Biochemist: The target is a phage tail assembly chaperone-like domain-containing protein.

Target sequence: MATVSEAIQALDPNCQFVLYGEPTSAQSFDAAFRLVVGVDDNGTAILESDPKVWQHNGITWALVDRELTNLNNAEPLKLLREERNRRIAETDWWASSDLTMSAERKTYRQALRDITKTYSSLDDVVWPDKPN

Starting minibinder: SYYITINMGKKVLKKATKKAFKEAEKLGYKPKKDEKAEVYYLEDSGIRIRFYPKKNILEFEFNTDNADLDSLSPSEKKDLKAFLKLVIKVQ

Computed backbone of the complex, before any changes:
């Protein structure tokens, strides 16, 4: 599950912030979020506490919550693609030979390329059987 | 668990992280590295300090059932104050 800090980074990659806890509402977000507005000579972050400041910059709970939903919907598919890519890579040496790749090996690699046409998460995937 | 999460400029965060890790070593915390983060922990403390270089995040985790800073032990509150004053200006 995505975190609020990940959602803030997705919403505004340049945002510098401190987040206290894991807010679940607009009220708790405004209590938990602080915008970094400067850094002192010692490297210590200087925080803004007024919600109007970051809201003016487009950082609102409504948008952060929307990003949480987007990330949670996208995260299972991302993990599936990463594992699929790893399984394809395990067979890359099949393609480095002067010999013709077998039909079973071609079918396996194509099934991996197509895995996201059938499945959207690691939790529901059924992997094809890897041939010799 | 309760989290305090810090993101700022990459160079500034790296410096703040080094300060926090040095203070953690002084207080008896031990380093641990996993695939995604550099971690400092103390066996009898619920506090973990994590630096995620890929995410550019410094994180303080507190293993507390209430997910609330007021639930920290006196020892944990003391450590937290020591860490936070090195990385954020208290107002």
């Amino acid at each position: 599950m995505a975190t609020v800090s990940e959602a803030i980074q997705a919403l505004d990659p340049n945002c510098q912030f401190v987040l206290y806890g894991e807010p679940t509402s607009a009220q708790s977000f405004d209590a938990a979020f602080r915008l970094v507005v400067g850094v002192d000579d010692n490297g210590t972050a200087i925080l803004e506490s007024d919600p109007k400041v970051w809201q003016h910059n487009g950082i609102t709970w409504a948008l952060v919550d929307r990003e949480l939903t987007n990330l949670n919907n996208a995260e299972p598919l991302k993990l599936l693609r990463e594992e699929r890519n790893r399984r394809i890579a395990e067979t890359d040496w099949w393609a480095s030979s002067d010999l013709t790749m077998s039909a079973e090996r071609k079918t396996y690699r194509q099934a991996l390329r197509d895995i996201t046409k059938t499945y959207s998460s690691l939790d529901d995937v059924v992997w094809p059987d890897k041939p010799n | 668990s309760y989290y305090i999460t810090i993101n700022m400029g990459k160079k500034v965060l790296k410096k703040a992280t080094k300060k926090a890790f040095k203070e953690a070593e002084k207080l008896g915390y031990k380093p641990k590295k996993d695939e995604k983060a550099e971690v400092y922990y103390l066996e009898d403390s619920g506090i973990r300090i994590r630096f995620y270089p890929k995410k550019n995040i410094l994180e303080f985790e507190f293993n507390t059932d209430n997910a609330d800073l007021d639930s920290l032990s006196p020892s944990e509150k003391k450590d937290l104050k020591a860490f936070l004053k090195l990385v954020i200006k208290v107002q």

Structural biologist: All the structures and binding outcomes here are computed, and none has been measured.

Biochemist: In the binder's first strand, Tyr2 rests on target Tyr20 and Gly21, Tyr3 pairs backbones with Gly21, and Ile6 touches target Val18. Are p.Tyr2Gln, p.Tyr3Gly and p.Ile6His likely to reinforce the interaction?

Structural biologist: No, likely greatly undermined. No reliable pose emerges. Glycine may loosen the strand while the other swaps remove nonpolar surface, but their effects can't be separated.

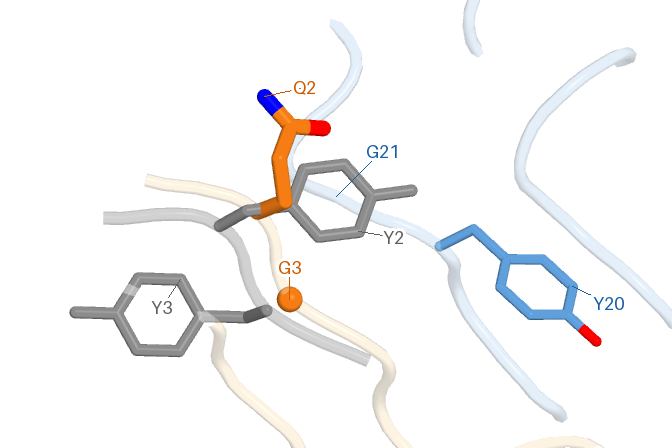
Binder swaps p.Tyr3Gly and p.Tyr2Gln by target Tyr20 and Gly21, with old side chains gray, new ones orange and target residues blue. Each close-up shows one of several predicted models, with close polar atoms joined by dashes; a bond that most other predictions lack is treated as absent in the text.

Biochemist: Binder Ile4, Ile6 and loop residue Ile88 touch target Tyr20, Val18 and Leu47, respectively. Would p.Ile4Leu, p.Ile6Val and p.Ile88Glu be expected to make a poorer binder?

Structural biologist: Yes, a much poorer one is predicted. Leu4 and Val6 still touch those partners, but the pose shifts and Glu88 only grazes target Thr44. A charge may suit that nonpolar patch badly.

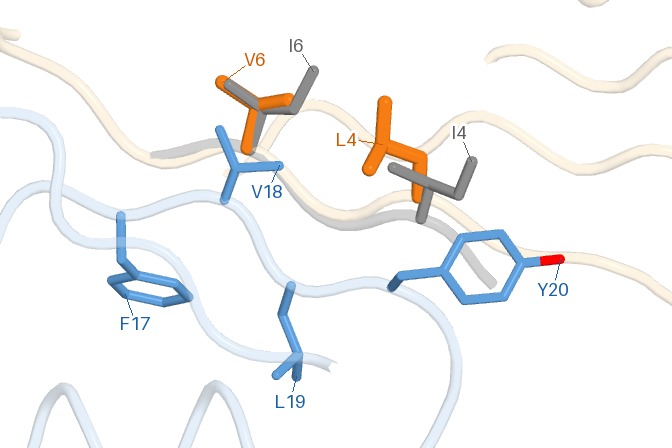
Swaps p.Ile4Leu and p.Ile6Val beside target Val18 and Tyr20.

Biochemist: Just past that strand, binder Met8 touches target Ala45. Is the p.Met8Phe variant predicted to bind weaker or stronger?

Structural biologist: Weaker, the prediction says, although the ring reaches target Val18 and Val36 too. Flexible methionine perhaps fits better than a rigid ring.

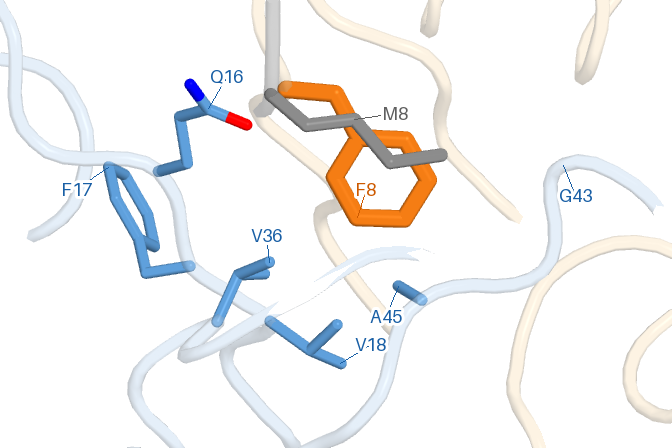
Swap p.Met8Phe among target Val18, Val36 and Ala45.

Biochemist: Binder Ile6 touches target Val18, Asn7 pairs with and leans on target Phe17, and Lys89 forms a salt bridge with target Asp40. Do p.Ile6Asn, p.Asn7Ala and p.Lys89Asn improve or spoil modelled binding?

Structural biologist: They spoil predicted binding badly, leaving no trustworthy pose. Losing a nonpolar contact and a charge pair together could explain it.

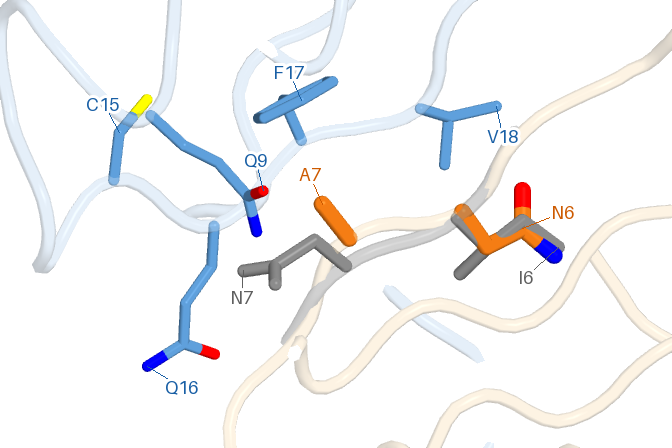
Swaps p.Asn7Ala and p.Ile6Asn near target Phe17 and Val18.

Biochemist: Binder Thr5 and Asn7 pair backbones with target Leu19 and Phe17, and Met8 touches target Ala45. What happens with p.Thr5Tyr, p.Asn7Phe and p.Met8His?

Structural biologist: Predicted binding decreases sharply, and the binder can't be placed with confidence. Three rings might crowd the paired strands.

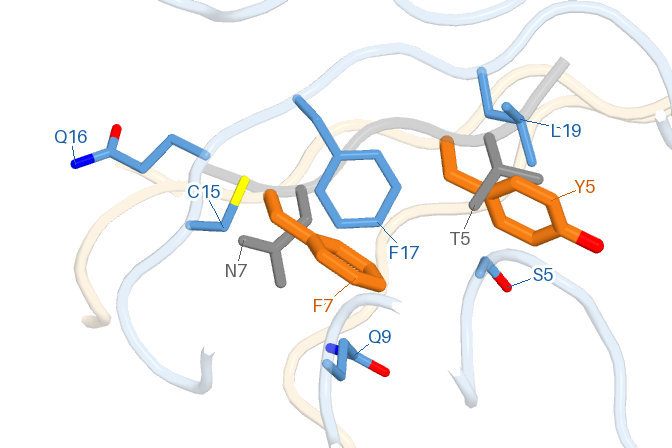
Swaps p.Thr5Tyr and p.Asn7Phe, overlaid on the earlier pose, near target Phe17 and Leu19.

Biochemist: Ile57, in the binder's fifth strand, only brushes the target's helical Ser5 and Gln9. How's binding affected by p.Ile57Leu?

Structural biologist: Positively, in the prediction, making this the best design so far, which later swaps build on. Leu57 settles against target Gln9, probably because it branches farther from the backbone.

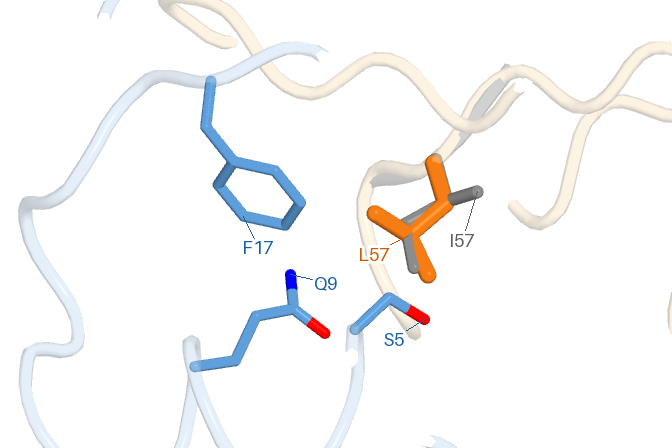
Swap p.Ile57Leu beside target Ser5, Gln9 and Phe17.

Biochemist: Binder Ile4 sits against target Tyr20. Is p.Ile4Phe likely to reinforce the interaction?

Structural biologist: No, likely severely undermined. Phe4 still meets Tyr20, but binder Tyr2 loses its hydrogen bond to target Gly21, and binder Ile88 loses a contact with target Val18. The ring may disturb neighboring packing.

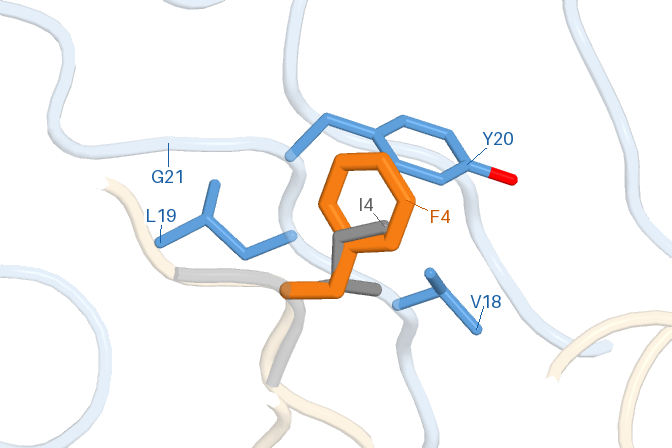
Swap p.Ile4Phe near target Val18, Tyr20 and Gly21.

Biochemist: Binder Ile6 and Asn7 touch target Val18 and Phe17, while Lys19, in the first helix, hydrogen-bonds to target Asn42's backbone. Are p.Ile6Phe, p.Asn7Met and p.Lys19Leu predicted to make a poorer binder?

Structural biologist: Yes, a poorer one is expected. Phe6 and Met7 keep their partners, but leucine can't supply lysine's hydrogen bond. Binder Lys55 also lets go of target Glu6 and Gln9. Either loss might contribute.

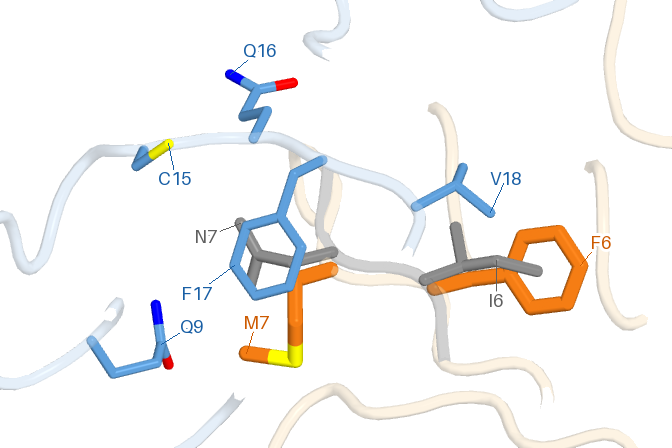
Swaps p.Asn7Met and p.Ile6Phe near target Gln9, Phe17 and Val18.

Biochemist: Binder Tyr2, Tyr3 and Ile4 line target Tyr20 and Gly21. With p.Tyr2His, p.Tyr3Gln and p.Ile4Phe, is the variant expected to bind weaker or stronger?

Structural biologist: Weaker, as modelled. Gln3 keeps the backbone pairing and Phe4 meets Tyr20, but His2 hardly reaches it. The drop is milder than with p.Ile4Phe alone, which the contacts don't explain.

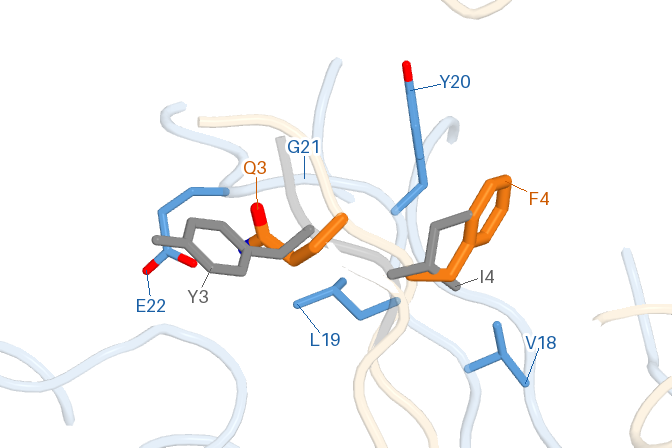
Swaps p.Tyr3Gln and p.Ile4Phe by target Tyr20 and Gly21.

Biochemist: Binder Ile6 and Met8 touch target Val18 and Ala45, and Val87, in the second helix, bonds to Ala45 backbone to backbone. Do p.Ile6Lys, p.Met8Glu and p.Val87Ala improve or spoil computed binding?

Structural biologist: They are predicted to spoil it greatly, with no dependable pose. Burying charges against a nonpolar surface is a plausible cause.

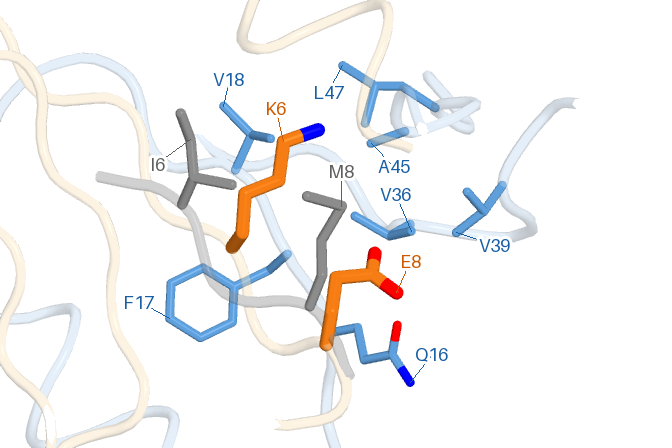
Swaps p.Met8Glu and p.Ile6Lys, overlaid on the earlier pose, near target Val18, Val36 and Ala45.

Biochemist: Binder Asn7 pairs with and rests on target Phe17. What happens with p.Asn7Lys alone?

Structural biologist: Predicted binding stays put, so Asn7 remains. Lys7 keeps both interactions, though binder Lys55 and Leu57 lose contacts with target Gln9. Backbone pairing probably matters more here than side-chain identity.

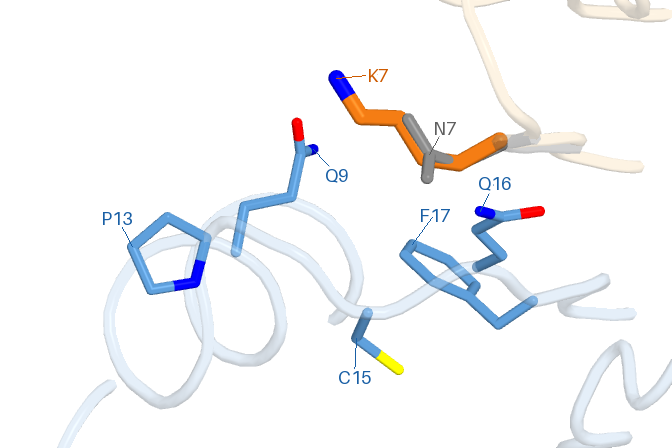
Swap p.Asn7Lys near target Gln9, Gln16 and Phe17.

Biochemist: Binder Leu57 lies against target Gln9. How's binding affected by p.Leu57Ala?

Structural biologist: Very negatively, in the model. Ala57 makes no lasting contact, and binder Tyr2 and Ile88 slip off target Tyr20 and Val18. Leucine's bulk may help seat the whole binder.

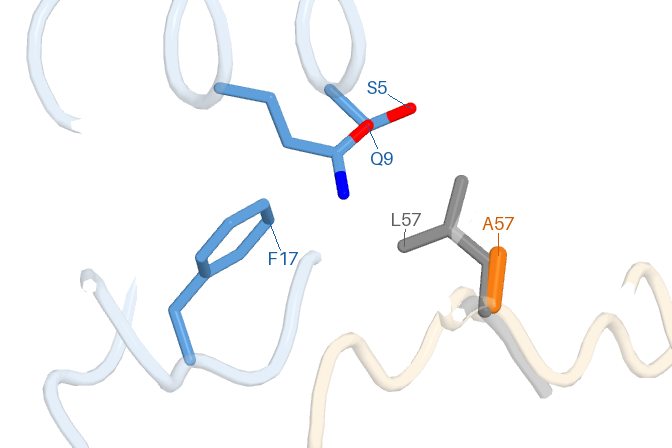
Swap p.Leu57Ala beside target Ser5, Gln9 and Phe17.

Biochemist: Binder loop residue Lys55 has a salt bridge to target Glu6 and a backbone hydrogen bond to target Gln9. Is p.Lys55Asn likely to reinforce the interaction?

Structural biologist: No, likely left as is, and Lys55 stays. Asn55 keeps the hydrogen bond without the salt bridge, suggesting that charge pair adds little.

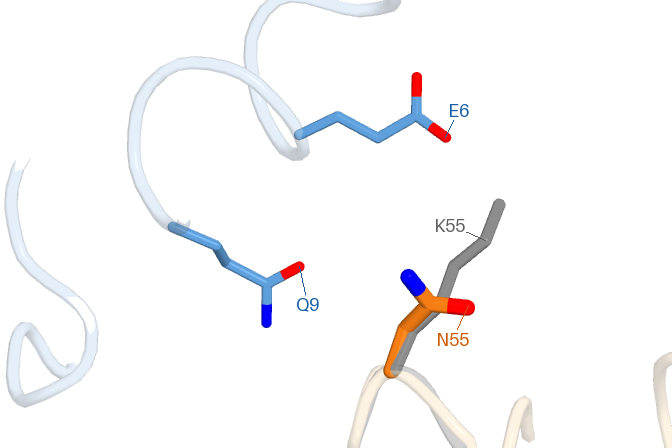
Swap p.Lys55Asn beside target Glu6 and Gln9.

Biochemist: Binder Lys19 bonds to target Asn42, Leu57 touches target Gln9, and Ile88 covers target Val18 and Leu47. Would p.Lys19Ser, p.Leu57Asn and p.Ile88Asp be expected to make a poorer binder?

Structural biologist: Yes, a far poorer one is predicted. Ser19 and Asp88 hold no stable contact, Asn57 just skims target Ser5, and binder Tyr2 disengages. These small polar groups probably can't replace the lost reach and packing.

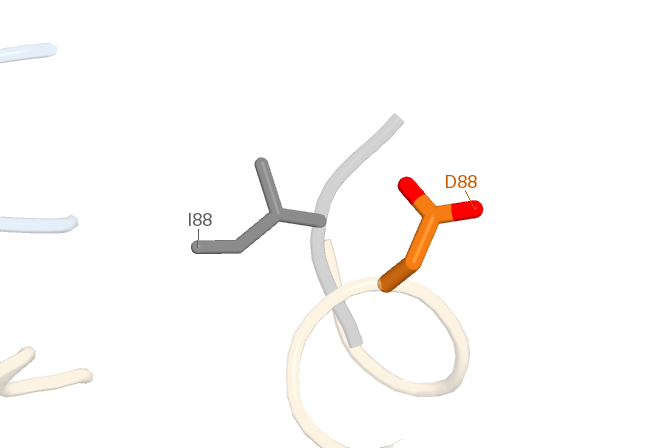
Swap p.Ile88Asp, with the old binder overlaid on the new pose and no target residue near enough to draw.

Biochemist: Binder Ile4 touches target Tyr20. With p.Ile4Leu alone, is the variant predicted to bind weaker or stronger?

Structural biologist: Much weaker, as computed. Leu4 touches target Tyr20 and Val18, while binder Ile88 loses Val18, as with phenylalanine. Isoleucine's shape seems important, and its branching near the backbone also suits strands.

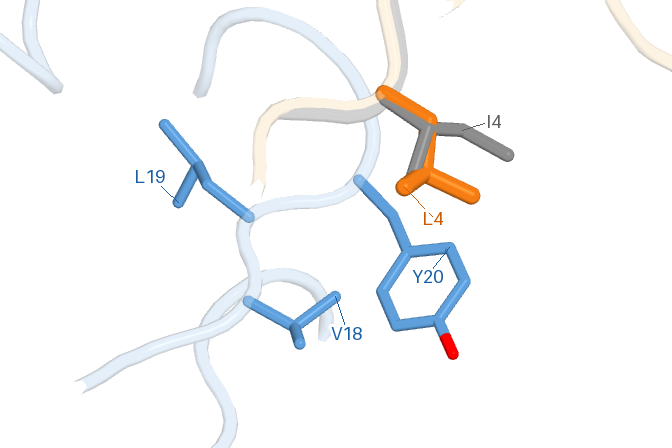
Swap p.Ile4Leu beside target Val18, Leu19 and Tyr20.

Biochemist: Leu86, in the binder's second helix, scarcely contacts target Thr44. Does p.Leu86Asn improve or spoil modelled binding?

Structural biologist: It tends to spoil predicted binding. Asn86 merely brushes target Gly43 and Thr44, so the contacts give no explanation. Leucine may support the binder's own helix.

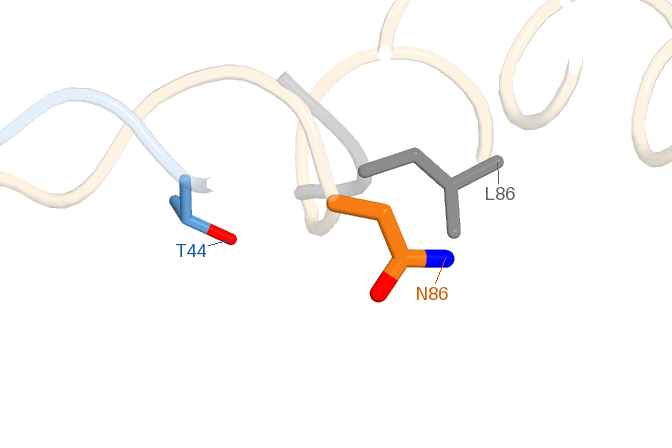
Swap p.Leu86Asn near target Thr44.

Biochemist: Binder Asn7 pairs with target Phe17, Met8 touches target Ala45, and Leu86 grazes target Thr44. What happens with p.Asn7Asp, p.Met8Phe and p.Leu86Asp?

Structural biologist: Predicted binding falls steeply, despite new hydrogen bonds to target Gln9, Gln16 and Thr44. Binder Val12 and Ile88 come off target Val39 and Val18, so the polar gains may not repay the lost packing.

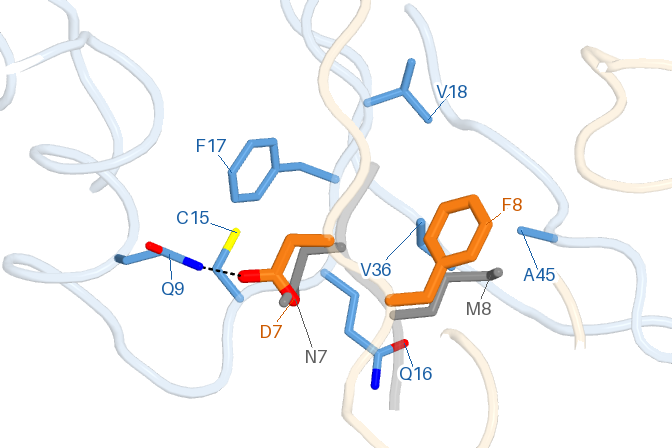
Swaps p.Asn7Asp and p.Met8Phe near target Gln9, Phe17, Val36 and Ala45.

Biochemist: Binder Tyr2 holds target Tyr20 and Gly21, Ile88 covers target Val18 and Leu47, and Lys89 bonds to target Asp40 and Ala45. How's binding affected by p.Tyr2Leu, p.Ile88Phe and p.Lys89Arg?

Structural biologist: Very negatively, by prediction. The pose moves, Phe88 trades target Leu47 for Val36 and Ala45, and Leu2 and Arg89 make only glancing contact. Shape apparently matters even when nonpolar character and charge are kept.

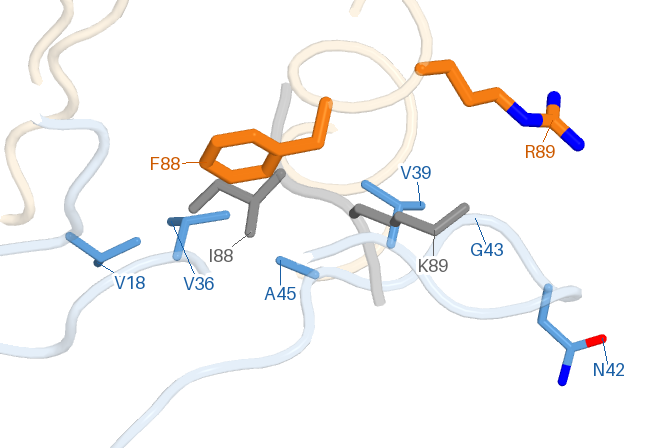
Swaps p.Ile88Phe and p.Lys89Arg, with the old binder overlaid on the new pose, near target Val18, Val36, Asn42 and Ala45.

Biochemist: Binder Tyr3, Asn7 and Gly9 use their backbones to bond to target Gly21, Phe17 and Gln16. Are p.Tyr3Phe, p.Asn7Ser and p.Gly9Lys likely to reinforce the interaction?

Structural biologist: Yes, likely reinforced, and all three are kept. Those bonds persist and Ser7 still touches Phe17, so the contacts don't explain the gain, and no single swap can take credit.

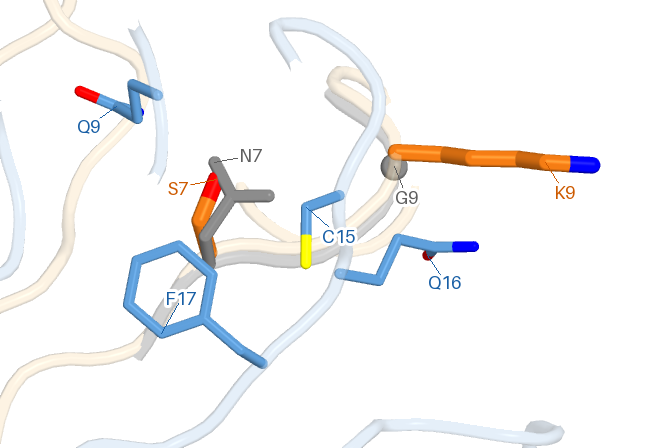
Swaps p.Asn7Ser and p.Gly9Lys near target Gln16 and Phe17.

Biochemist: Which design is best overall?

Structural biologist: That variant, carrying p.Tyr3Phe, p.Asn7Ser, p.Gly9Lys and p.Ile57Leu. Its interface is confidently modelled, and it is predicted to bind better than the start.

Final sequence: SYFITISMKKKVLKKATKKAFKEAEKLGYKPKKDEKAEVYYLEDSGIRIRFYPKKNLLEFEFNTDNADLDSLSPSEKKDLKAFLKLVIKVQ

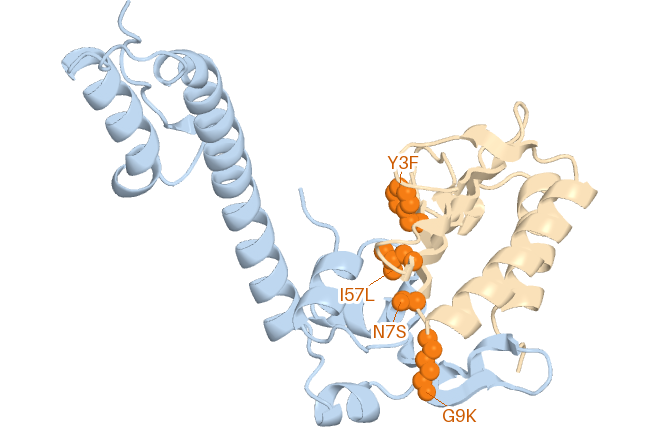
The final complex, with the target pale blue, the binder pale orange and side chains that differ from the start as orange spheres.

Biochemist: What does this target want from a binder?

Structural biologist: The predictions favor a strand that pairs with target Phe17, Leu19 and Gly21, plus backbone bonds from binder positions 87 and 89 to target Ala45. Binder positions 3 and 7 work largely through backbone and allow some variety, and the charge at 55 looks dispensable.

They also favor closely fitted side chains: binder Ile4 against target Tyr20, Met8 against target Val36 and Ala45, and Leu57 against target Gln9. Binder Tyr2, Ile6, Lys19, Ile88 and Lys89 look worth keeping, though they change only alongside other swaps. The predictions disfavor leucine or phenylalanine at binder position 4, a ring at 8, a small residue at 57, a polar one at 86, and probably charges facing the target's nonpolar Val18, Ala45 and Leu47.